# A nanobody against the MazF toxin

The target was a bacterial protein of the MazF toxin family.

Target sequence: MSLPYHPKQGAIVICDFKGFVPPEMVKRRPAVIVSPRMRKREGLCTIVPLSTTPPKDIEAYHYKLFIDPVLPEPYNAEFHWVKADMVYTVSLDRLYLPFCGKDQGKRMYDKRIISRDDLVNIQQCILAGLGINA

Starting nanobody: QVQLVESGGGLVRPGGSLRLSCAASGSLLSNFVVGWYRQAPGKQRELVARIFPLGGTDYADSVKGRFTISRDNAKNAVYLQMNSLKPEDTAVYYCNAIDIGPDGEKYWGQGTQVTVSS

Modelled complex:
């Protein structure tokens, strides 16, 4: 079930990139919400995706995010690379909370928000990917 | 062409401190993402710390709380303060500067040895 409302900035979500064209993301992947809720922009979120594949060379826009405890399978690595050069604005209909399984028949979801330090560093990486310096 | 010169490496006992310096010529470091990488024998070079033009800082988990990166624009230099040093911090430490311009040009220093041993 997709999200009914804009998640908090820094939330970790699963984004379904179905219908995008390579080399864009085209699979379900975890992502970080990087935009705040904007009252005059309904139904859209701006995100950056995560990947467990290390970059060949670390660029200014790459950020290594430590996730402990790990996300539920299949996203259960301790480290994820934030691809801050891949800024997407997507419909809320593409976004889901990570499913943690069932506890006595009840579906459980991961609702974590990354730390403020991680969010600030991701924002710096986004600026670097856009060629913005002071 | 940007040239980077590291200094401040040496031999130190566990629990000790060192301050590494990276001085630049040929361009202003204030416009670069400047980082410290380290490489121990038989291991891959790893990012230790970096500082962004707008002042954001980023650290490897293994050094958080012990190492501090800082920038002095007046001296065109970046520093790595290393406290509570452990034997596993032993490595050659390299200064790296990445231009945020369209070419993403990367510059490396020659490296400075840090050895933490009793």
């Amino acid at each position: 079930m997709s999200l009914p409302y804009h998640p908090k900035q820094g939330a970790i979500v699963i984004c379904d990139f179905k219908g995008f064209v390579p080399p864009e993301m085209v699979k379900r992947r975890p992502a970080v919400i990087v935009s705040p809720r904007m009252r005059k922009r309904e139904g859209l979120c701006t995100i950056v995706p995560l990947s467990t594949t290390p970059p060949k060379d670390i660029e200014a826009y790459h950020y290594k995010l430590f996730i402990d405890p790990v996300l539920p399978e299949p996203y259960n690595a301790e480290f994820h690379w934030v691809k801050a050069d891949m800024v997407y604005t997507v419909s809320l209909d593409r976004l889901y909370l990570p499913f943690c399984g069932k506890d006595q028949g009840k579906r459980m979801y991961d609702k974590r928000i990354i730390s403020r330090d991680d969010l600030v560093n991701i924002q710096q990486c986004i600026l670097a990917g856009l060629g913005i310096n002071a | 062409q940007v040239q980077l010169v590291e200094s401040g490496g040496g031999l130190v006992r566990p629990g000790g401190s060192l301050r590494l310096s990276c001085a630049a010529s040929g361009s202003l470091l204030s416009n670069f993402v400047v980082g410290w990488y380290r490489q121990a024998p038989g291991k891959q070079r790893e990012l230790v710390a970096r500082i962004f033009p707008l002042g954001g800082t980023d650290y490897a988990d293994s050094v958080k709380g012990r190492f501090t990166i800082s920038r002095d624009n007046a001296k065109n230099a970046v520093y790595l303060q290393m406290n509570s040093l452990k034997p596993e911090d032993t490595a050659v430490y390299y200064c790296n500067a990445i231009d945020i311009g369209p070419d993403g040009e990367k510059y490396w220093g020659q490296g400075t040895q840090v050895t933490v041993s009793s």

Residues are numbered sequentially along each chain, without an antibody numbering scheme. None of these binders was made or assayed, and all structures and outcomes are computed predictions.

The starting design lay across a target loop, the neighboring strand, and a helix leading into the C-terminal tail. Its CDR2 supplied much of the contact. Arg50 hydrogen-bonded to the backbone of target His62, Asp58 rested on Tyr63, and Phe52 covered the helix at Gln124 and Cys125, while Pro53 and Leu54 met the tail. In CDR1, Val33 touched target Ala60. In CDR3, Ile100 lay against target Ala128 and Gly131, and Lys106 formed a salt bridge with Glu59.

## Arg50 to Tyr and Thr57 to Ser

Both substitutions fell in CDR2, where Arg50 bonded to the backbone of target His62 and the backbone of Thr57 bonded to target Asn121. The calculation disfavored this candidate, and the starting design was kept. No reliable pose emerged. Tyrosine lacks arginine's charge and flexible reach, which may have mattered, but the serine could also have contributed.

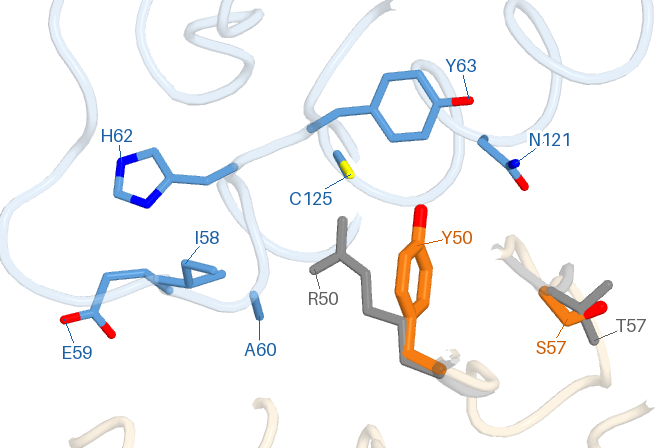
Arg50 to Tyr and Thr57 to Ser, overlaid on the earlier pose near target His62 and Asn121, with old side chains gray, new ones orange and target residues blue. Each close-up shows one of several predicted models, with close polar atoms joined by dashes; a bond that most other predictions lack is treated as absent in the text.

## Asn31 to Pro and Asp99 to Lys

Asn31 in CDR1 only grazed target Asn133, and Asp99 in CDR3 had no lasting contact. The pair was favored by the calculation and became the best design so far. Pro31 settled against Asn133, while Lys99 still had no regular partner. Proline may have steadied CDR1, or the charge reversal may have acted indirectly.

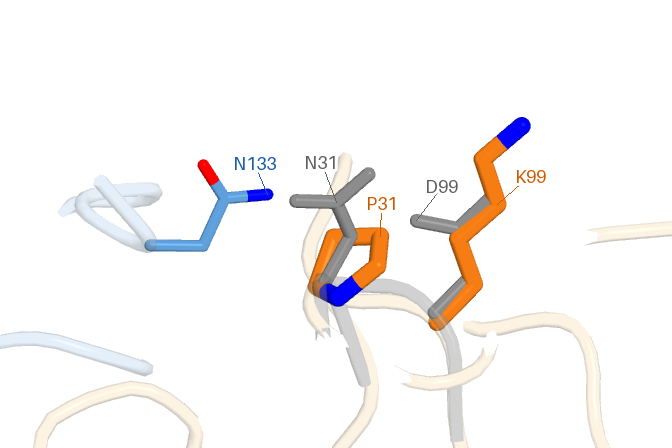
Asn31 to Pro and Asp99 to Lys, with target Asn133.

## Gly101 to Ser

Gly101 in CDR3 made no consistent contact with the target. Serine here was strongly disfavored and was discarded. The candidate had no dependable pose, which lost contacts cannot explain. Glycine permits backbone angles that other residues resist, and the loop may have needed them.

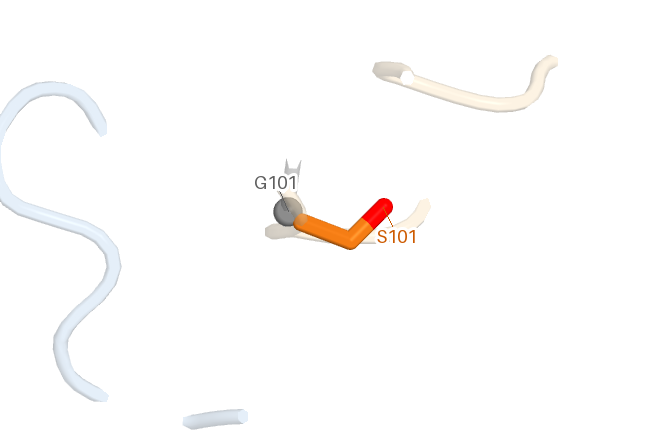
Gly101 to Ser, with no target residue near enough to draw.

## Pro53 to Ala and Ile100 to Val

Pro53 in CDR2 touched target Asn133, and Ile100 in CDR3 lay against Ala128, Gly131 and Asn133. The calculation weighed heavily against this pair, which was dropped. The binder could not be placed with confidence. Both side chains shrank beside the target's tail, and losing the proline ring may also have loosened CDR2.

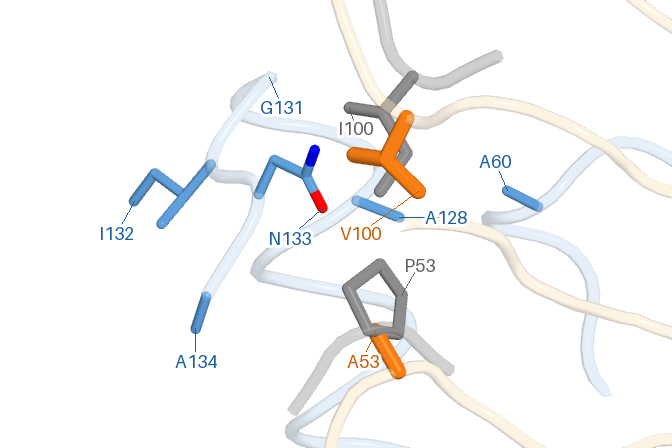
Pro53 to Ala and Ile100 to Val near target Ala128, Gly131 and Asn133.

## Val33 to Trp

Val33 in CDR1 sat against Ala60 of the target loop. Tryptophan was disfavored by a wide margin, so valine stayed. No convincing pose was found, probably because the large indole did not fit where the two proteins approached so closely.

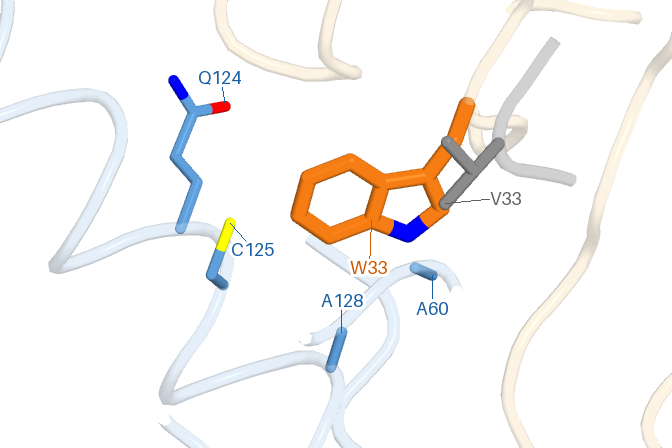
Val33 to Trp near target Ala60, Cys125 and Ala128.

## Val33 to Tyr and Phe52 to Val

This candidate changed both the binder's contact with target Ala60 and the CDR2 ring covering Gln124 and Cys125. It too was strongly disfavored and set aside. Its pose was uncertain. Crowding at position 33 would agree with the tryptophan result, although the short Val52 may also have left the helix uncovered.

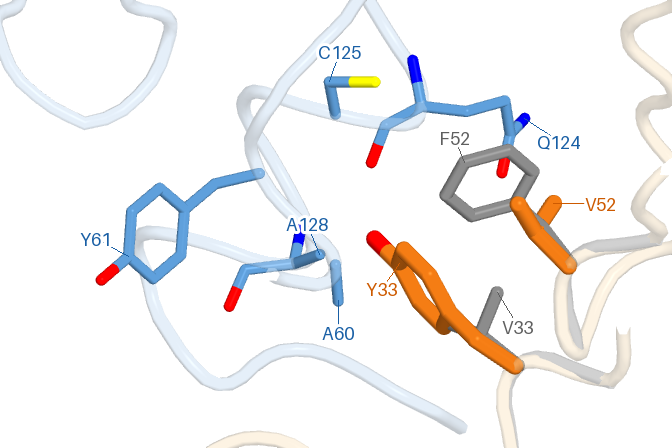
Val33 to Tyr and Phe52 to Val, overlaid on the earlier pose near target Ala60, Gln124 and Cys125.

## Leu54 to Tyr and Lys106 to His

Leu54 in CDR2 touched target Ala134. Lys106 in CDR3 paired with target Glu59 and hydrogen-bonded to the backbone of Ile58. The calculation strongly disfavored replacing them, and both were retained. No trustworthy pose resulted. Histidine, shorter and mostly neutral, would be a poor partner for Glu59, and tyrosine may have crowded the tail.

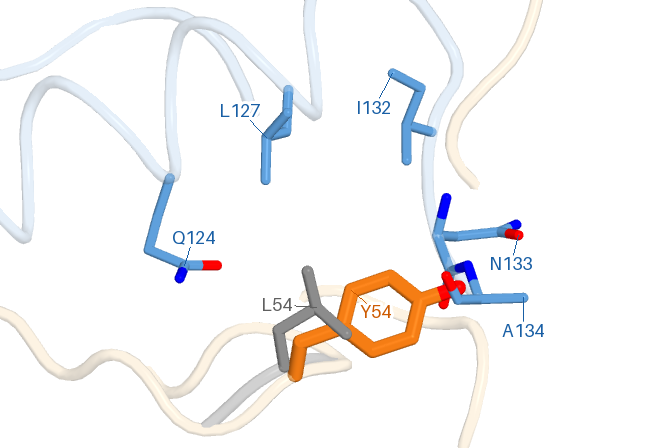
Leu54 to Tyr, overlaid on the earlier pose near target Gln124, Leu127 and Ala134.

## Pro53 to Gly and Lys106 to Tyr

Pro53 supplied a contact with target Asn133, and Lys106 held the target loop at Ile58 and Glu59. This combination was also heavily disfavored and went no further. The model gave no clear placement. Tyrosine cannot form the salt bridge, and glycine would make CDR2 more flexible, so either could have been responsible.

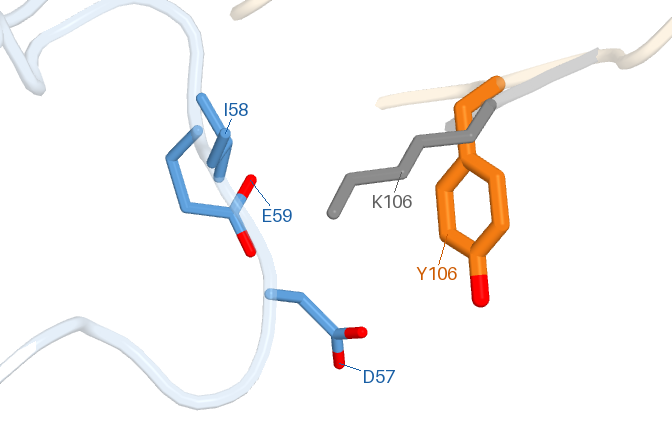
Lys106 to Tyr, overlaid on the earlier pose beside target Asp57, Ile58 and Glu59.

## Asp58 to Trp and Ile100 to Asn

Asp58 in CDR2 rested on target Tyr63, while Ile100 spanned Ala128, Gly131 and Asn133. The calculation favored these substitutions, and both entered the best design so far.

Trp58 lay along target Tyr63 and Lys64 and hydrogen-bonded to the Lys64 backbone. Asn100 kept only the contact with Ala128. Elsewhere, binder Tyr37 reached target Ile58 and Phe52 added Tyr63 and Asn121, while Pro53 left Asn133. A broad indole plausibly suited the exposed strand, but this candidate could not separate its contribution from that of Asn100.

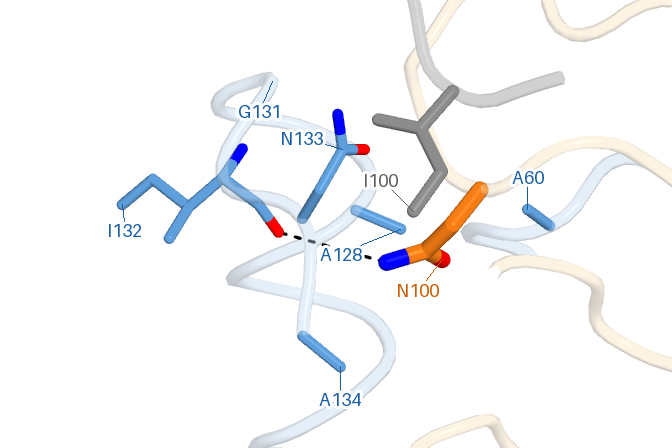
Ile100 to Asn near target Ala128, Gly131 and Asn133.

## Phe52 to Arg

Phe52 now touched target Tyr63, Asn121, Gln124 and Cys125. Arginine was favored by the calculation and was carried forward.

Arg52 still lay against Gln124 and Cys125, but it also hydrogen-bonded to the backbones of target Ala60 and Ala134, linking the loop to the tail. Binder Pro31 and Pro53 regained Asn133, and framework Leu47 met Ile58. Binder Asp61 lost its contact with Phe66, and Lys106 its bond to Ile58. Arginine probably suited the site because its stem could cover the helix while its tip reached backbone oxygens that phenylalanine could not satisfy.

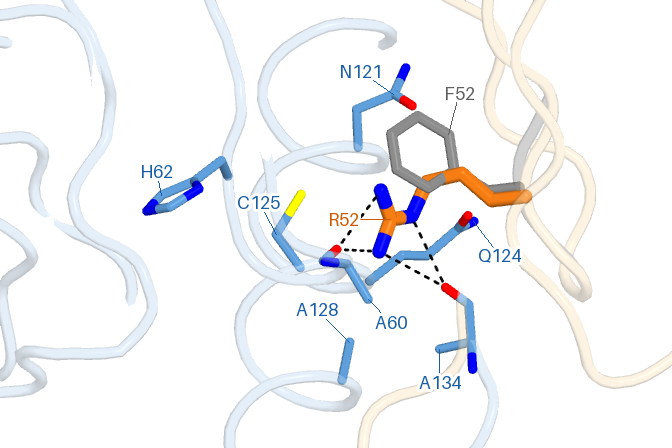
Phe52 to Arg among target Ala60, Gln124, Cys125 and Ala134.

## Gly56 to Ser and Asn100 to Leu

In the best design so far, the backbone of Gly56 in CDR2 bonded to target Gln124. Asn100 touched Tyr61 and bonded to the backbone of Ala128. Changing both was sharply disfavored, and neither substitution was kept. No credible pose remained, perhaps because polar contacts with the helix were disturbed at separate points.

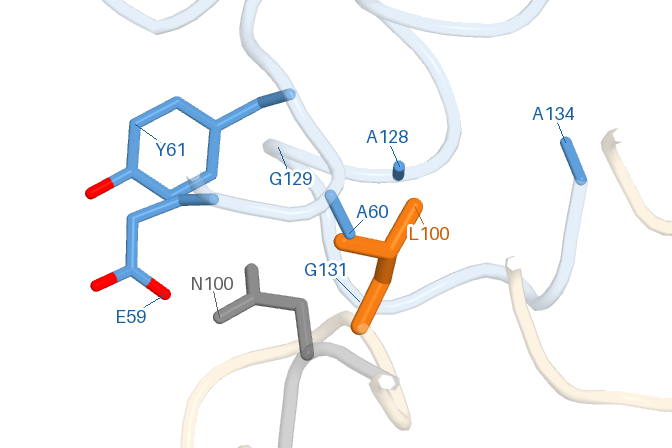
Asn100 to Leu, overlaid on the earlier pose near target Tyr61, Ala128 and Gly129.

## Lys99 to Asp and Asn100 to Val

Lys99 only brushed target Asn133, whereas its neighbor Asn100 engaged Tyr61 and Ala128. The calculation came out strongly against this candidate, leaving the best design unchanged. Asp99 found no steady partner, and Val100 touched Ala128 and Gly131 without the hydrogen bond. Binder Asp61 reached target Phe79 and Lys106 recovered its bond to Ile58, evidently without compensating. The missing amide or the reversed charge could explain the loss.

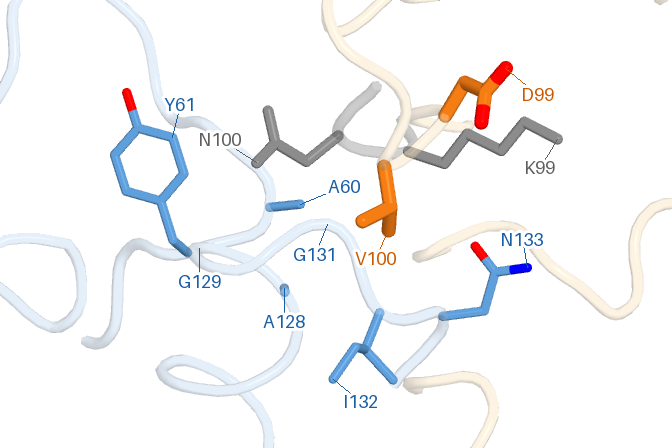
Lys99 to Asp and Asn100 to Val near target Tyr61, Ala128, Gly131 and Asn133.

## Arg52 to Leu and Pro53 to Ala

Arg52 bridged target Ala60 and Ala134, and Pro53 lay against Asn133 and Ala134. The pair was disfavored and was not adopted. Leu52 touched Asn121 and Gln124 but could not form the bridge, and Ala53 drifted out of contact. The contacts gained through binder Pro31 and Leu47 disappeared, as did a backbone bond from Leu54 to target Gln124, although Asp61, Pro102 and Lys106 picked up others. A looser hold on the tail was a likely cause.

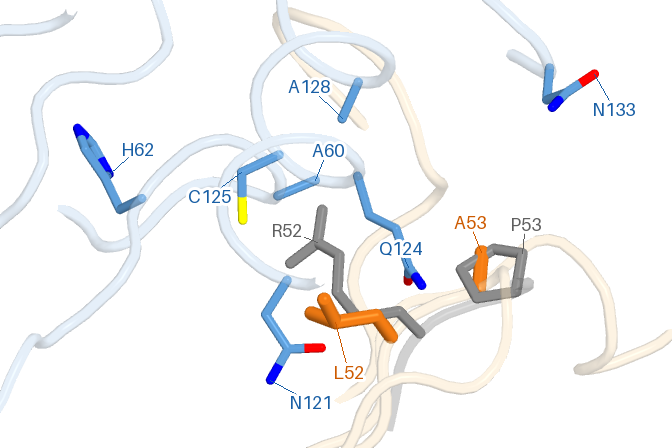
Arg52 to Leu and Pro53 to Ala near target Ala60, Asn121, Gln124 and Asn133.

## Pro31 to Leu and Asn100 to His

Pro31 rested on target Asn133, and Asn100 held Tyr61 and Ala128. The calculation disfavored this candidate by a large margin, so both residues stayed. Leu31 scarcely reached Asn133. His100 touched that residue instead of Tyr61 and Ala128, while Lys106 regained its bond to Ile58. Histidine is polar, but its ring may have been unable to reproduce the geometry of the asparagine bond.

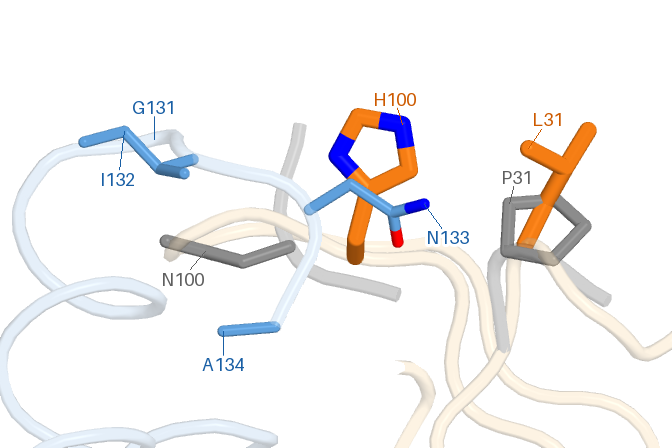
Pro31 to Leu and Asn100 to His near target Gly131 and Asn133, with the old binder overlaid on the new pose.

## Gly56 to Ser

Here the glycine whose backbone bonded to target Gln124 was changed alone. Serine was disfavored by the calculation, and glycine was kept. Ser56 touched Asn121 and made its own hydrogen bond to Gln124, but binder Leu54 lost its backbone bond to that residue. The added side chain may have shifted a turn that already fitted the helix.

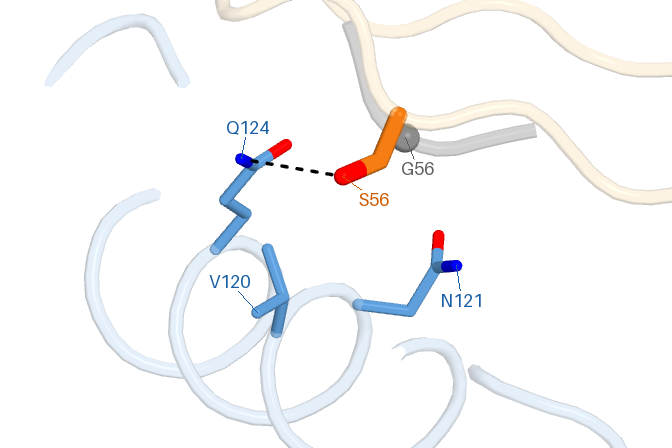
Gly56 to Ser beside target Val120, Asn121 and Gln124.

## Pro53 to Ala and Leu54 to Tyr

Pro53 touched target Asn133 and Ala134. Leu54 lay against Gln124 and Ala134 and bonded to Gln124 through its backbone. Replacing them was strongly disfavored, and the candidate was dropped. Its placement was unreliable. Both substitutions had appeared in other disfavored pairs, suggesting that this turn was sensitive to shape, though neither was tried alone.

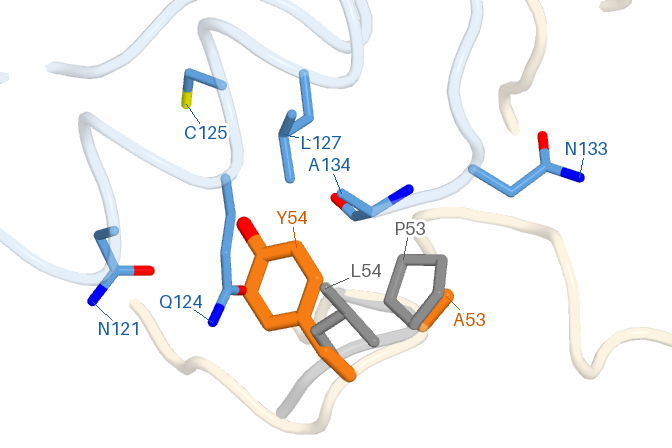
Pro53 to Ala and Leu54 to Tyr, overlaid on the earlier pose near target Gln124, Asn133 and Ala134.

## Asn100 to Leu

This substitution alone removed the amide that touched target Tyr61 and bonded to the Ala128 backbone. The calculation disfavored it, and asparagine remained. Leu100 kept the Tyr61 contact and added Gly129, but the hydrogen bond was gone. Because the two side chains are similar in shape, the result suggested that the amide itself mattered at this end of the helix.

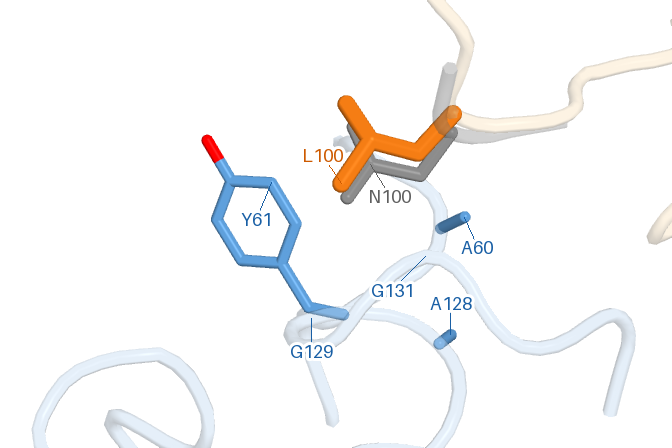
Asn100 to Leu near target Tyr61, Ala128 and Gly129.

## The resulting design

The best design overall combined Asn31 to Pro, Phe52 to Arg, Asp58 to Trp, Asp99 to Lys and Ile100 to Asn. The calculation favored it strongly over the start and modelled its interface with confidence.

Final nanobody: QVQLVESGGGLVRPGGSLRLSCAASGSLLSPFVVGWYRQAPGKQRELVARIRPLGGTWYADSVKGRFTISRDNAKNAVYLQMNSLKPEDTAVYYCNAIKNGPDGEKYWGQGTQVTVSS

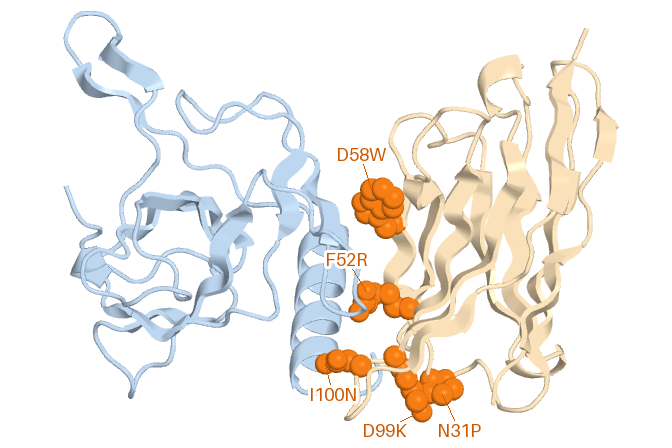
The final complex, with the target pale blue, the binder pale orange and the side chains that differ from the start as orange spheres.

## What this target wants from a binder

The predictions favored polar side chains able to reach the target's exposed backbone. Binder Arg52 bridged Ala60 and Ala134, Asn100 bonded to Ala128, and Arg50 bonded to Glu59 and His62. Single substitutions supported arginine over phenylalanine at position 52 and asparagine over leucine at position 100.

Around these, the favored design placed Trp58 along target Tyr63 and Lys64, Pro31 and Pro53 against the tail, and the positive charge of Lys106 at Glu59. Binder Leu54, Gly56 and Thr57 presented their backbone to target Gln124 and Asn121. Apart from Gly56, these choices were tested only in pairs, as was Lys99, so their individual importance remained uncertain.

The predictions argued against large aromatics at binder position 33, where a small valine met target Ala60, and against serine in place of Gly56 or Gly101. Every candidate that replaced Pro53, Leu54 or Lys106 was also disfavored, which made keeping them the cautious choice.